The starting design was a 68-residue minibinder whose two helices and connecting loop lay against a cysteine hydrolase from Lactococcus. All structures and effects on binding described here were computed, not measured.

Target: MKLEHSALIVVDLNAAIQKIVSHPYPYSWVEIEANNRALMSYFLAENCPVFVTSVQPKILPKSWGKAFGRQLITDIAGVEEVIKFGPSIFTQSDAGLAEKLKAQGITKVFFSGISTSNGVFKSAKDAVAEQGFDVVLVRDATADRNASGYEKIIKDEFPKIGEIQTTVEILMKNER

Starting design: SEEDEKRYEELKDKVDEDAFAIEYNFALVEEGIINGKEPEAIRYLKKALRLYRESRKKFLEFLERVEQ

In silico complex, binder last:
Amino acid sequence: MKLEHSALIVVDLNAAIQKIVSHPYPYSWVEIEANNRALMSYFLAENCPVFVTSVQPKILPKSWGKAFGRQLITDIAGVEEVIKFGPSIFTQSDAGLAEKLKAQGITKVFFSGISTSNGVFKSAKDAVAEQGFDVVLVRDATADRNASGYEKIIKDEFPKIGEIQTTVEILMKNER
Amino acid sequence: SEEDEKRYEELKDKVDEDAFAIEYNFALVEEGIINGKEPEAIRYLKKALRLYRESRKKFLEFLERVEQ
């Protein structure tokens, strides 16, 4: 099944979040990075947009926030960086991402990145509730600082708002 | 009510935003990005903690009002 009208939002795979979530659960940073590289490359190859987020808290100096937002994956061309000042890229950002997605005809948004229970889930929840998108969580391309945060989202909260898929399931949908 | 649901989300978002600032201040210190600026880092941490306390207080006051 081919990706159509879909975008990927990779939440906060950056230097600061790596320090905040130094021991992710259940996947290592190596696994998270590998799965996100595969997803990003796949979406771009399918002409689907990819956005990567970073955080600039409003109360911190911009010079500190610039170093704070250093992306971990920097070698994939065609990715757009968007800035948020809190957990949600939709309600705590001035990037206008919902408008950009709608202008491109996007109706389904795939989420990955860190943390599953915070920036990832809060952004996906707002995508549904505030913007009307269909949402998919890529469960092996996201992680949390602890098991309870991750498992609550996977088992209880995300199924209420959207679908959960794996990286392999997404990459193999073209072959069906 | 829909008005209460909107206000709930607004207040909760502010708490979450302020909490992020605290965590990011700590991450900057650990990364060494603001090394040699410890007095400034402490000042911003104190500001972030104060703002978090204020937004959290407003959120709790709201929750108590809607429970009445």
């Amino acid at each position: 099944m081919k990706l159509e009208h879909s975008a990927l939002i990779v939440v906060d795979l950056n230097a600061a979040i790596q320090k905040i979530v130094s021991h992710p659960y259940p996947y290592s940073w190596v696994e998270i990075e590998a799965n996100n590289r595969a997803l990003m490359s796949y979406f771009l190859a399918e002409n689907c947009p990819v956005f990567v987020t970073s955080v600039q808290p409003k109360i911190l100096p911009k010079s500190w926030g610039k170093a704070f937002g250093r992306q971990l994956i920097t070698d994939i061309a065609g990715v757009e960086e968007v800035i948020k000042f809190g957990p949600s890229i939709f309600t705590q950002s001035d990037a206008g991402l919902a408008e950009k997605l709608k202008a491109q005809g996007i109706t389904k948004v795939f989420f990955s990145g860190i943390s599953t229970s915070n920036g990832v889930f809060k952004s996906a929840k707002d995508a549904v509730a505030e913007q009307g998108f269909d949402v998919v969580l890529v469960r092996d391309a996201t992680a949390d600082r602890n098991a309870s945060g991750y498992e609550k989202i996977i088992k209880d909260e995300f199924p209420k708002i959207g679908e959960i898929q794996t990286t392999v399931e997404i990459l193999m949908k073209n072959e069906r | 009510s829909e008005e209460d649901e909107k206000r709930y989300e607004e207040l909760k978002d502010k708490v979450d935003e302020d909490a992020f600032a605290i965590e990011y201040n700590f991450a900057l210190v650990e990364e060494g990005i603001i090394n040699g600026k410890e007095p400034e880092a402490i000042r911003y941490l104190k500001k972030a903690l104060r703002l978090y306390r204020e937004s959290r207080k407003k959120f709790l006051e709201f929750l108590e009002r809607v429970e009445q």

The binder's first helix set Phe20 and Tyr24 against a nonpolar patch around the target's Val55, while Asp16 and Glu23 formed salt bridges with the target's Lys122 and Arg145. The loop and second helix covered the target's Ile59 to Trp64. This design was the current lead until a mutant surpassed it.

The first mutant combined Glu17 to Asn with Glu23 to Arg and was less likely to bind, by the model. Glu17 had rested against the target's Phe85, and Glu23 had paired with its Arg145. No reliable pose emerged, but replacing that pair with two positive charges was a plausible cause.

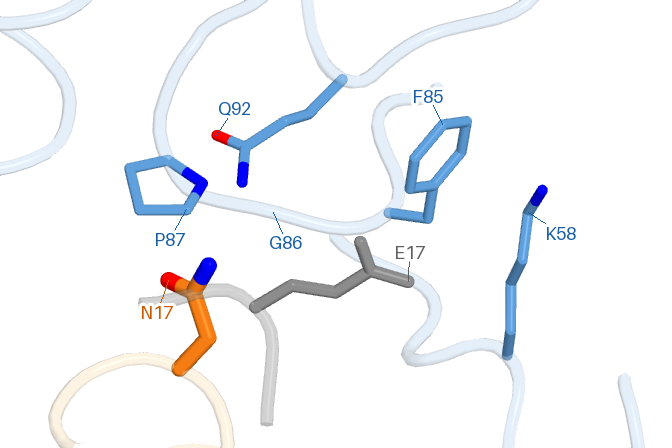
Glu17 to Asn near the target's Phe85 and Gln92, with the old side chain gray, the new one orange and target residues blue. Throughout, dashed lines are the polar contacts of just the one model drawn; the discussion ignores those that don't recur across predictions.

Glu17 to Gln with Phe20 to Tyr was expected to reduce affinity. Phe20 had packed against the target's Val55, Gly86 and Pro87, where an added hydroxyl might lack a partner. The mutant's placement was uncertain, and the lost charge at position 17 could also have mattered.

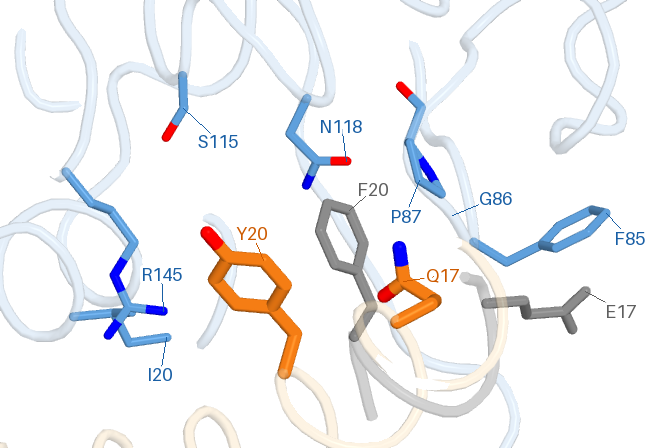
Phe20 to Tyr and Glu17 to Gln, with the target's Ile20, Phe85, Pro87 and Arg145.

A large drop in predicted affinity followed Phe20 to Leu with Ile34 to Val. Both mutations kept nonpolar character but shrank a contact residue, one beside the target's Val55 and the other on its Trp64. Without a dependable pose, their effects could not be separated.

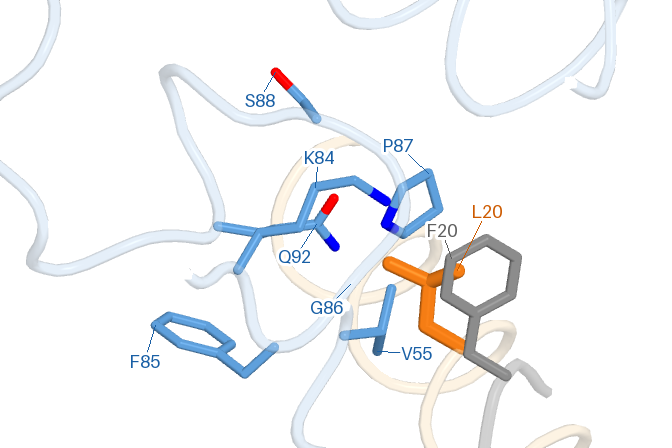
Phe20 to Leu laid onto the earlier pose, near the target's Val55, Gly86 and Pro87.

Ala48 to Trp, in the second helix, made binding less likely by the model. The alanine had only grazed the target's Ile59. The mutant could not be placed with confidence, perhaps because there was no room for an indole ring.

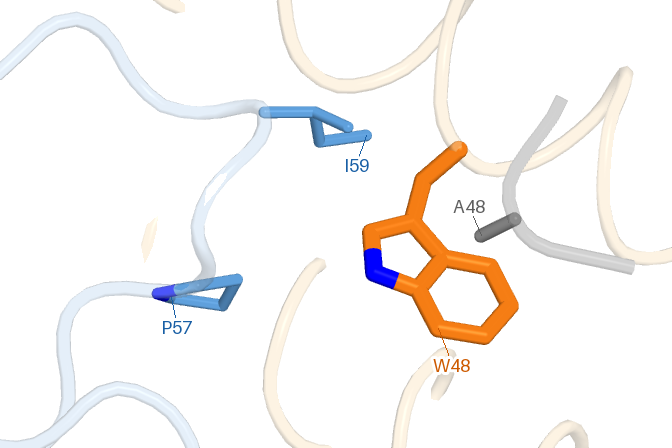
Ala48 to Trp beside the target's Pro57 and Ile59.

Pairing Glu17 to Asp with Ala27 to Gly lowered the expected affinity and left the pose unresolved. Aspartate shortened the reach toward the target's Phe85. Glycine removed a methyl group nestled among the target's Lys19, Ile20 and Phe68, and may also have loosened the helix.

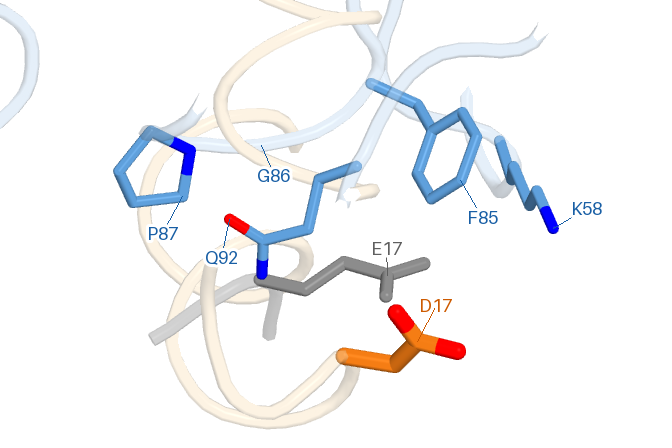
Glu17 to Asp laid onto the earlier pose, near the target's Phe85 and Gln92.

Phe20 to Tyr on its own was much less likely to bind, by the model. No trustworthy pose was found, but the mutant differed by just one hydroxyl, suggesting that the site around the target's Val55 and Pro87 tolerated extra length or polarity poorly. Why the loss had been milder alongside Gln17 was unclear.

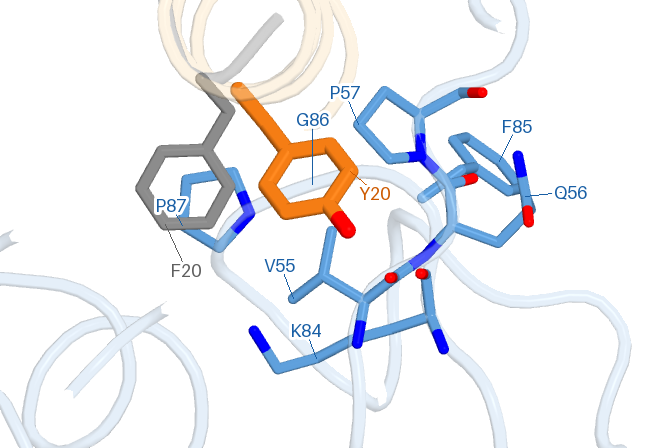
Phe20 to Tyr laid onto the earlier pose, near the target's Val55, Pro57 and Pro87.

Ala21 to Gly with Glu40 to Leu was expected to reduce affinity sharply. Ala21 had touched the target's Ile59, and Glu40 its Trp64. Leucine can suit a tryptophan face, whereas glycine sacrifices packing and helix stability, but the uncertain pose left either mutation open to suspicion.

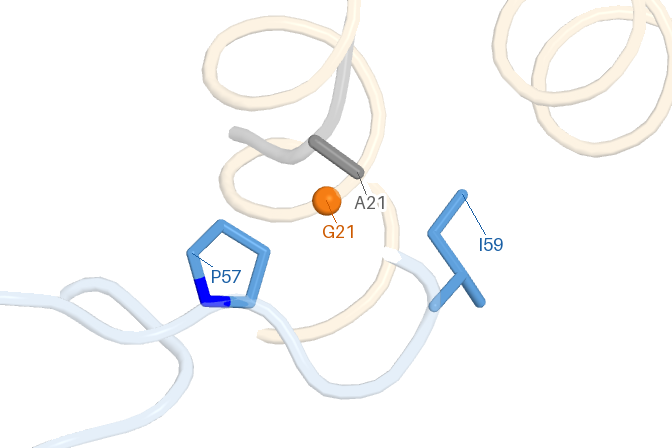
Ala21 to Gly laid onto the earlier pose, beside the target's Pro57 and Ile59.

With Asn25 to Lys, predicted affinity fell. The asparagine had just brushed the target's Leu60 and Trp64. No firm pose resulted, though a long, charged side chain seemed a poor match for these nonpolar neighbors.

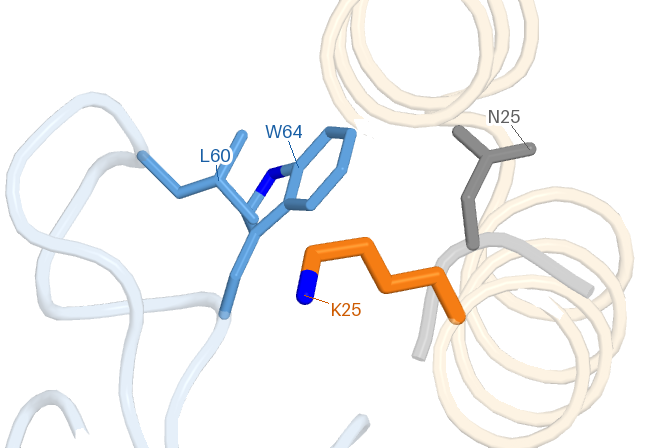
Asn25 to Lys near the target's Leu60 and Trp64.

The mutant carrying Lys12 to Asp and Phe20 to Gln was far less likely to bind, by the model, and had no settled pose. Aspartate should have relieved repulsion from the target's Lys122, but glutamine put an amide where a ring had packed. Every replacement of Phe20 had now accompanied a loss, pointing to a need for its flat, nonpolar shape.

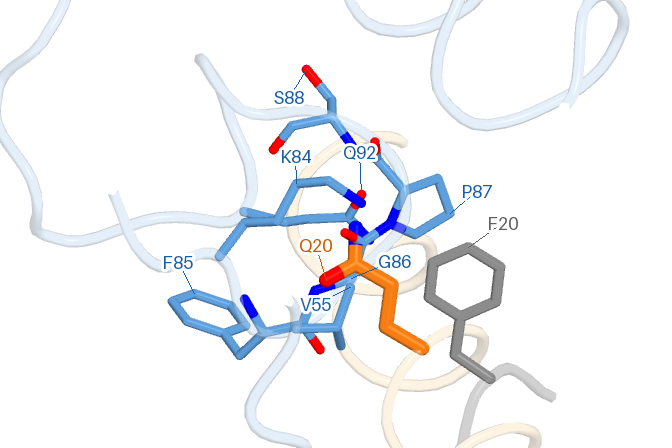
Phe20 to Gln laid onto the earlier pose, near the target's Val55, Gly86 and Pro87.

Asn35 to Asp, in the loop, was expected to enhance affinity, and this mutant became the current lead. Neither side chain made a lasting target contact, so the effect was presumably indirect. Elsewhere, the binder's Glu17 left the target's Phe85 and hydrogen-bonded to its Gln92, as the binder's Asp13 lost a backbone bond to that glutamine. Phe20 reached the target's Ile20, and Lys12 no longer sat close to the target's Lys122.

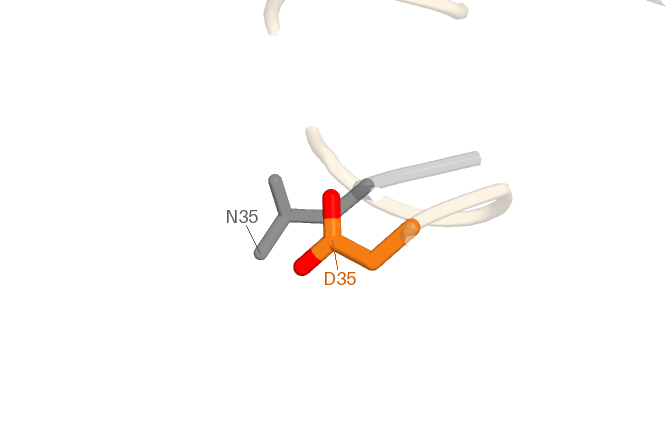
Asn35 to Asp, with no target residue near enough to be drawn.

Adding Ile34 to Val and Lys47 to Leu made binding more likely by the model, and both were carried forward. Valine kept the contact with the target's Trp64, suggesting that the earlier loss with this mutation owed more to Leu20. Leu47 met the target's Ile59 as lysine had, but without a charge, which may have suited that surface. The binder's Leu28 shifted from the target's Trp64 to its Leu60.

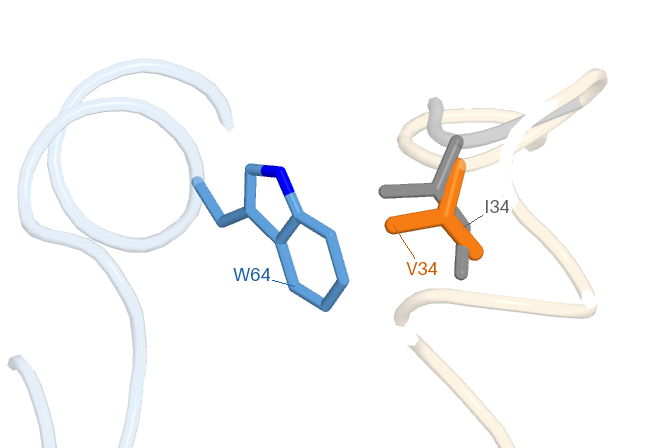
Ile34 to Val against the target's Trp64.

Asp13 to Arg with Glu23 to Phe greatly reduced the expected affinity. In the current lead, these acids paired with the target's Lys122 and Arg145. Arg13 instead formed salt bridges with the target's Asp126 and Glu130, and Phe23 packed against its Ile17 and Ile20. However, the binder's Glu17 lost its bond to the target's Gln92, and Lys12 again approached the target's Lys122. The new contacts apparently could not repay those surrendered.

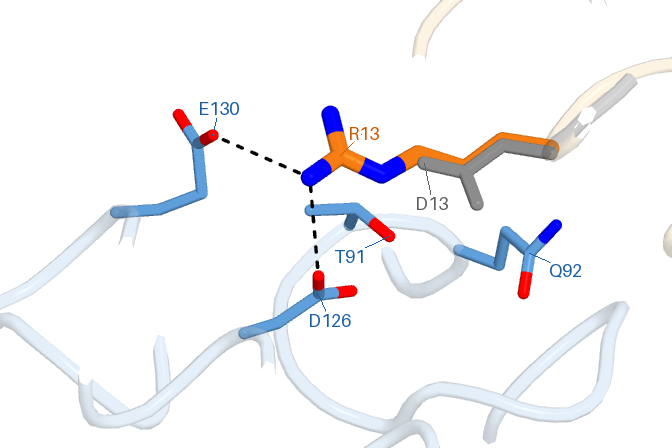
Asp13 to Arg with the old binder laid onto the new pose, near the target's Thr91, Gln92, Asp126 and Glu130.

Glu23 to Trp with Leu51 to Phe left the binder far less likely to bind, by the model. The salt bridge to the target's Arg145 was again forfeited, while a ring replaced a leucine that had skimmed its Ile59. The pose was unreliable, but the result fitted a preference for an acid at position 23.

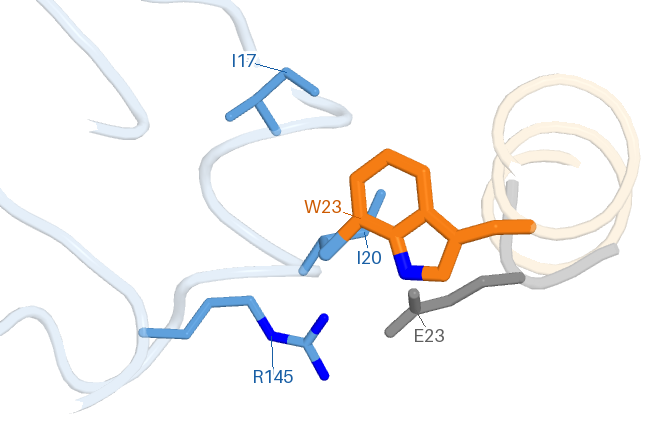
Glu23 to Trp near the target's Ile17, Ile20 and Arg145.

Predicted affinity dropped steeply for Val34 to Phe with Leu51 to Ala. Phe34 still lay on the target's Trp64, but Ala51 fell short of its Ile59. The binder's Leu28 and Ala41 lost the target's Leu60 and Trp64, respectively, while Ala27 and Glu31 gained contact with its Lys19. The larger ring may have displaced the binder, though the shortened residue 51 could have contributed.

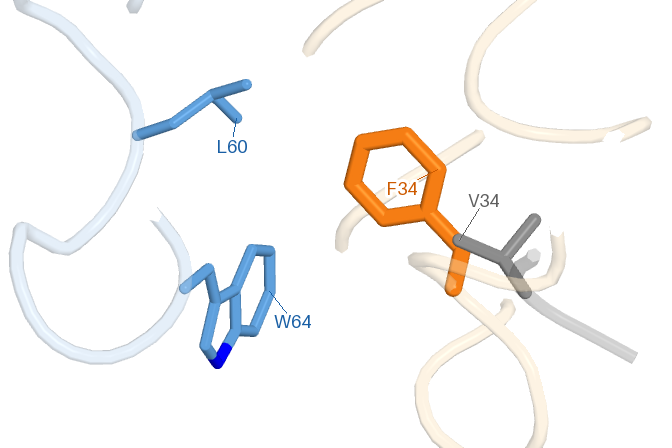
Val34 to Phe beside the target's Leu60 and Trp64.

Tyr24 to Phe with Leu47 to Tyr was expected to weaken binding greatly. Tyr24 had been enclosed by the target's Ala16, Ile20, Pro57, Leu60 and Phe68, and Leu47 had rested on its Ile59. With no credible pose, the contacts did not reveal whether the missing hydroxyl or the added bulk was responsible.

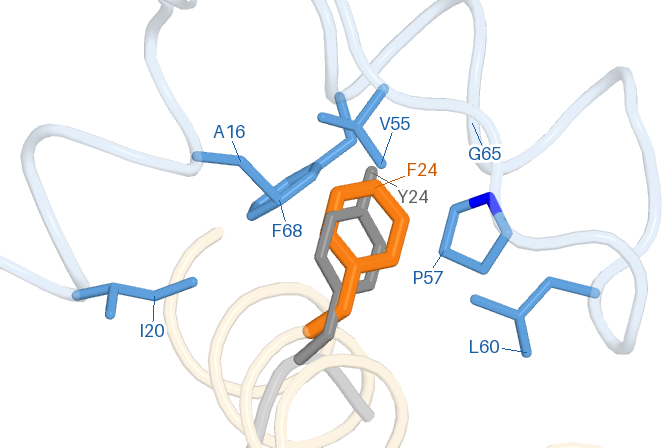
Tyr24 to Phe among the target's Ala16, Ile20, Pro57, Leu60 and Phe68.

Asn25 to Val with Lys37 to Gln was more likely to bind, by the model, and both mutations were kept. Valine turned a glancing contact into packing against the target's Leu60, offering a compact nonpolar group where lysine had fared poorly. Gln37 retained Lys37's contact with the target's Trp64 and added a hydrogen bond to it. The binder's Leu28 returned from Leu60 to Trp64, and Glu30 gained a salt bridge with the target's Lys19. Either mutation could have driven the gain.

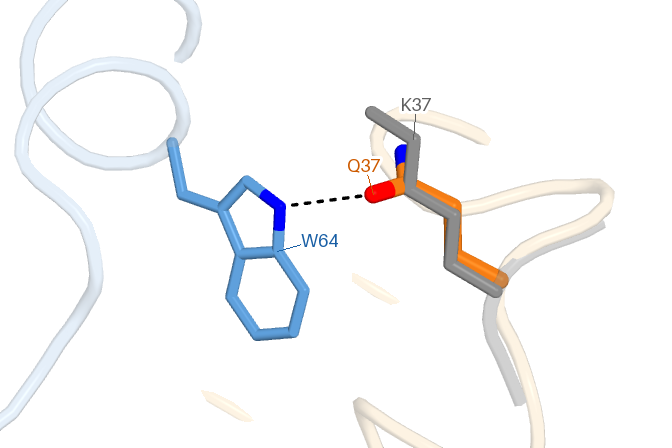
Lys37 to Gln beside the target's Trp64.

This mutant was the best design, carrying Asn25 to Val, Ile34 to Val, Asn35 to Asp, Lys37 to Gln and Lys47 to Leu. It had a confidently modelled interface and was predicted to be far more likely to bind than the starting design.

Final design: SEEDEKRYEELKDKVDEDAFAIEYVFALVEEGIVDGQEPEAIRYLKLALRLYRESRKKFLEFLERVEQ

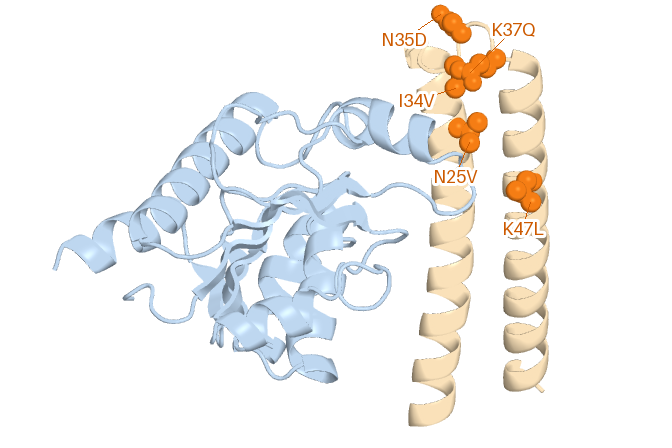
The final complex, with the target pale blue, the binder pale orange and side chains that differ from the start as orange spheres.

The predictions favored an aromatic core, with the binder's Phe20 against the target's Ile17, Ile20, Val55 and Pro57, and Tyr24 against its Pro57, Leu60 and Phe68. Around this core, they favored aliphatic side chains at binder positions 25, 28, 34, 47 and 51 to cover the target's Ile59, Leu60 and Trp64, joined by Tyr44 and a hydrogen-bonding Gln37. At the rim, acids at binder positions 13 and 23 met the target's Lys122 and Arg145, those at 30 and 31 met its Lys19, and Glu17 bonded to its Gln92. Asp35 was favored without a steady contact.

The clearest things to avoid, each tested alone, were a hydroxyl on Phe20, lysine at position 25 and tryptophan at 48. Paired mutations argued more tentatively against other replacements of Phe20, loss of the rim acids, glycine in the first helix, and aromatic rings at positions 34, 47 and 51.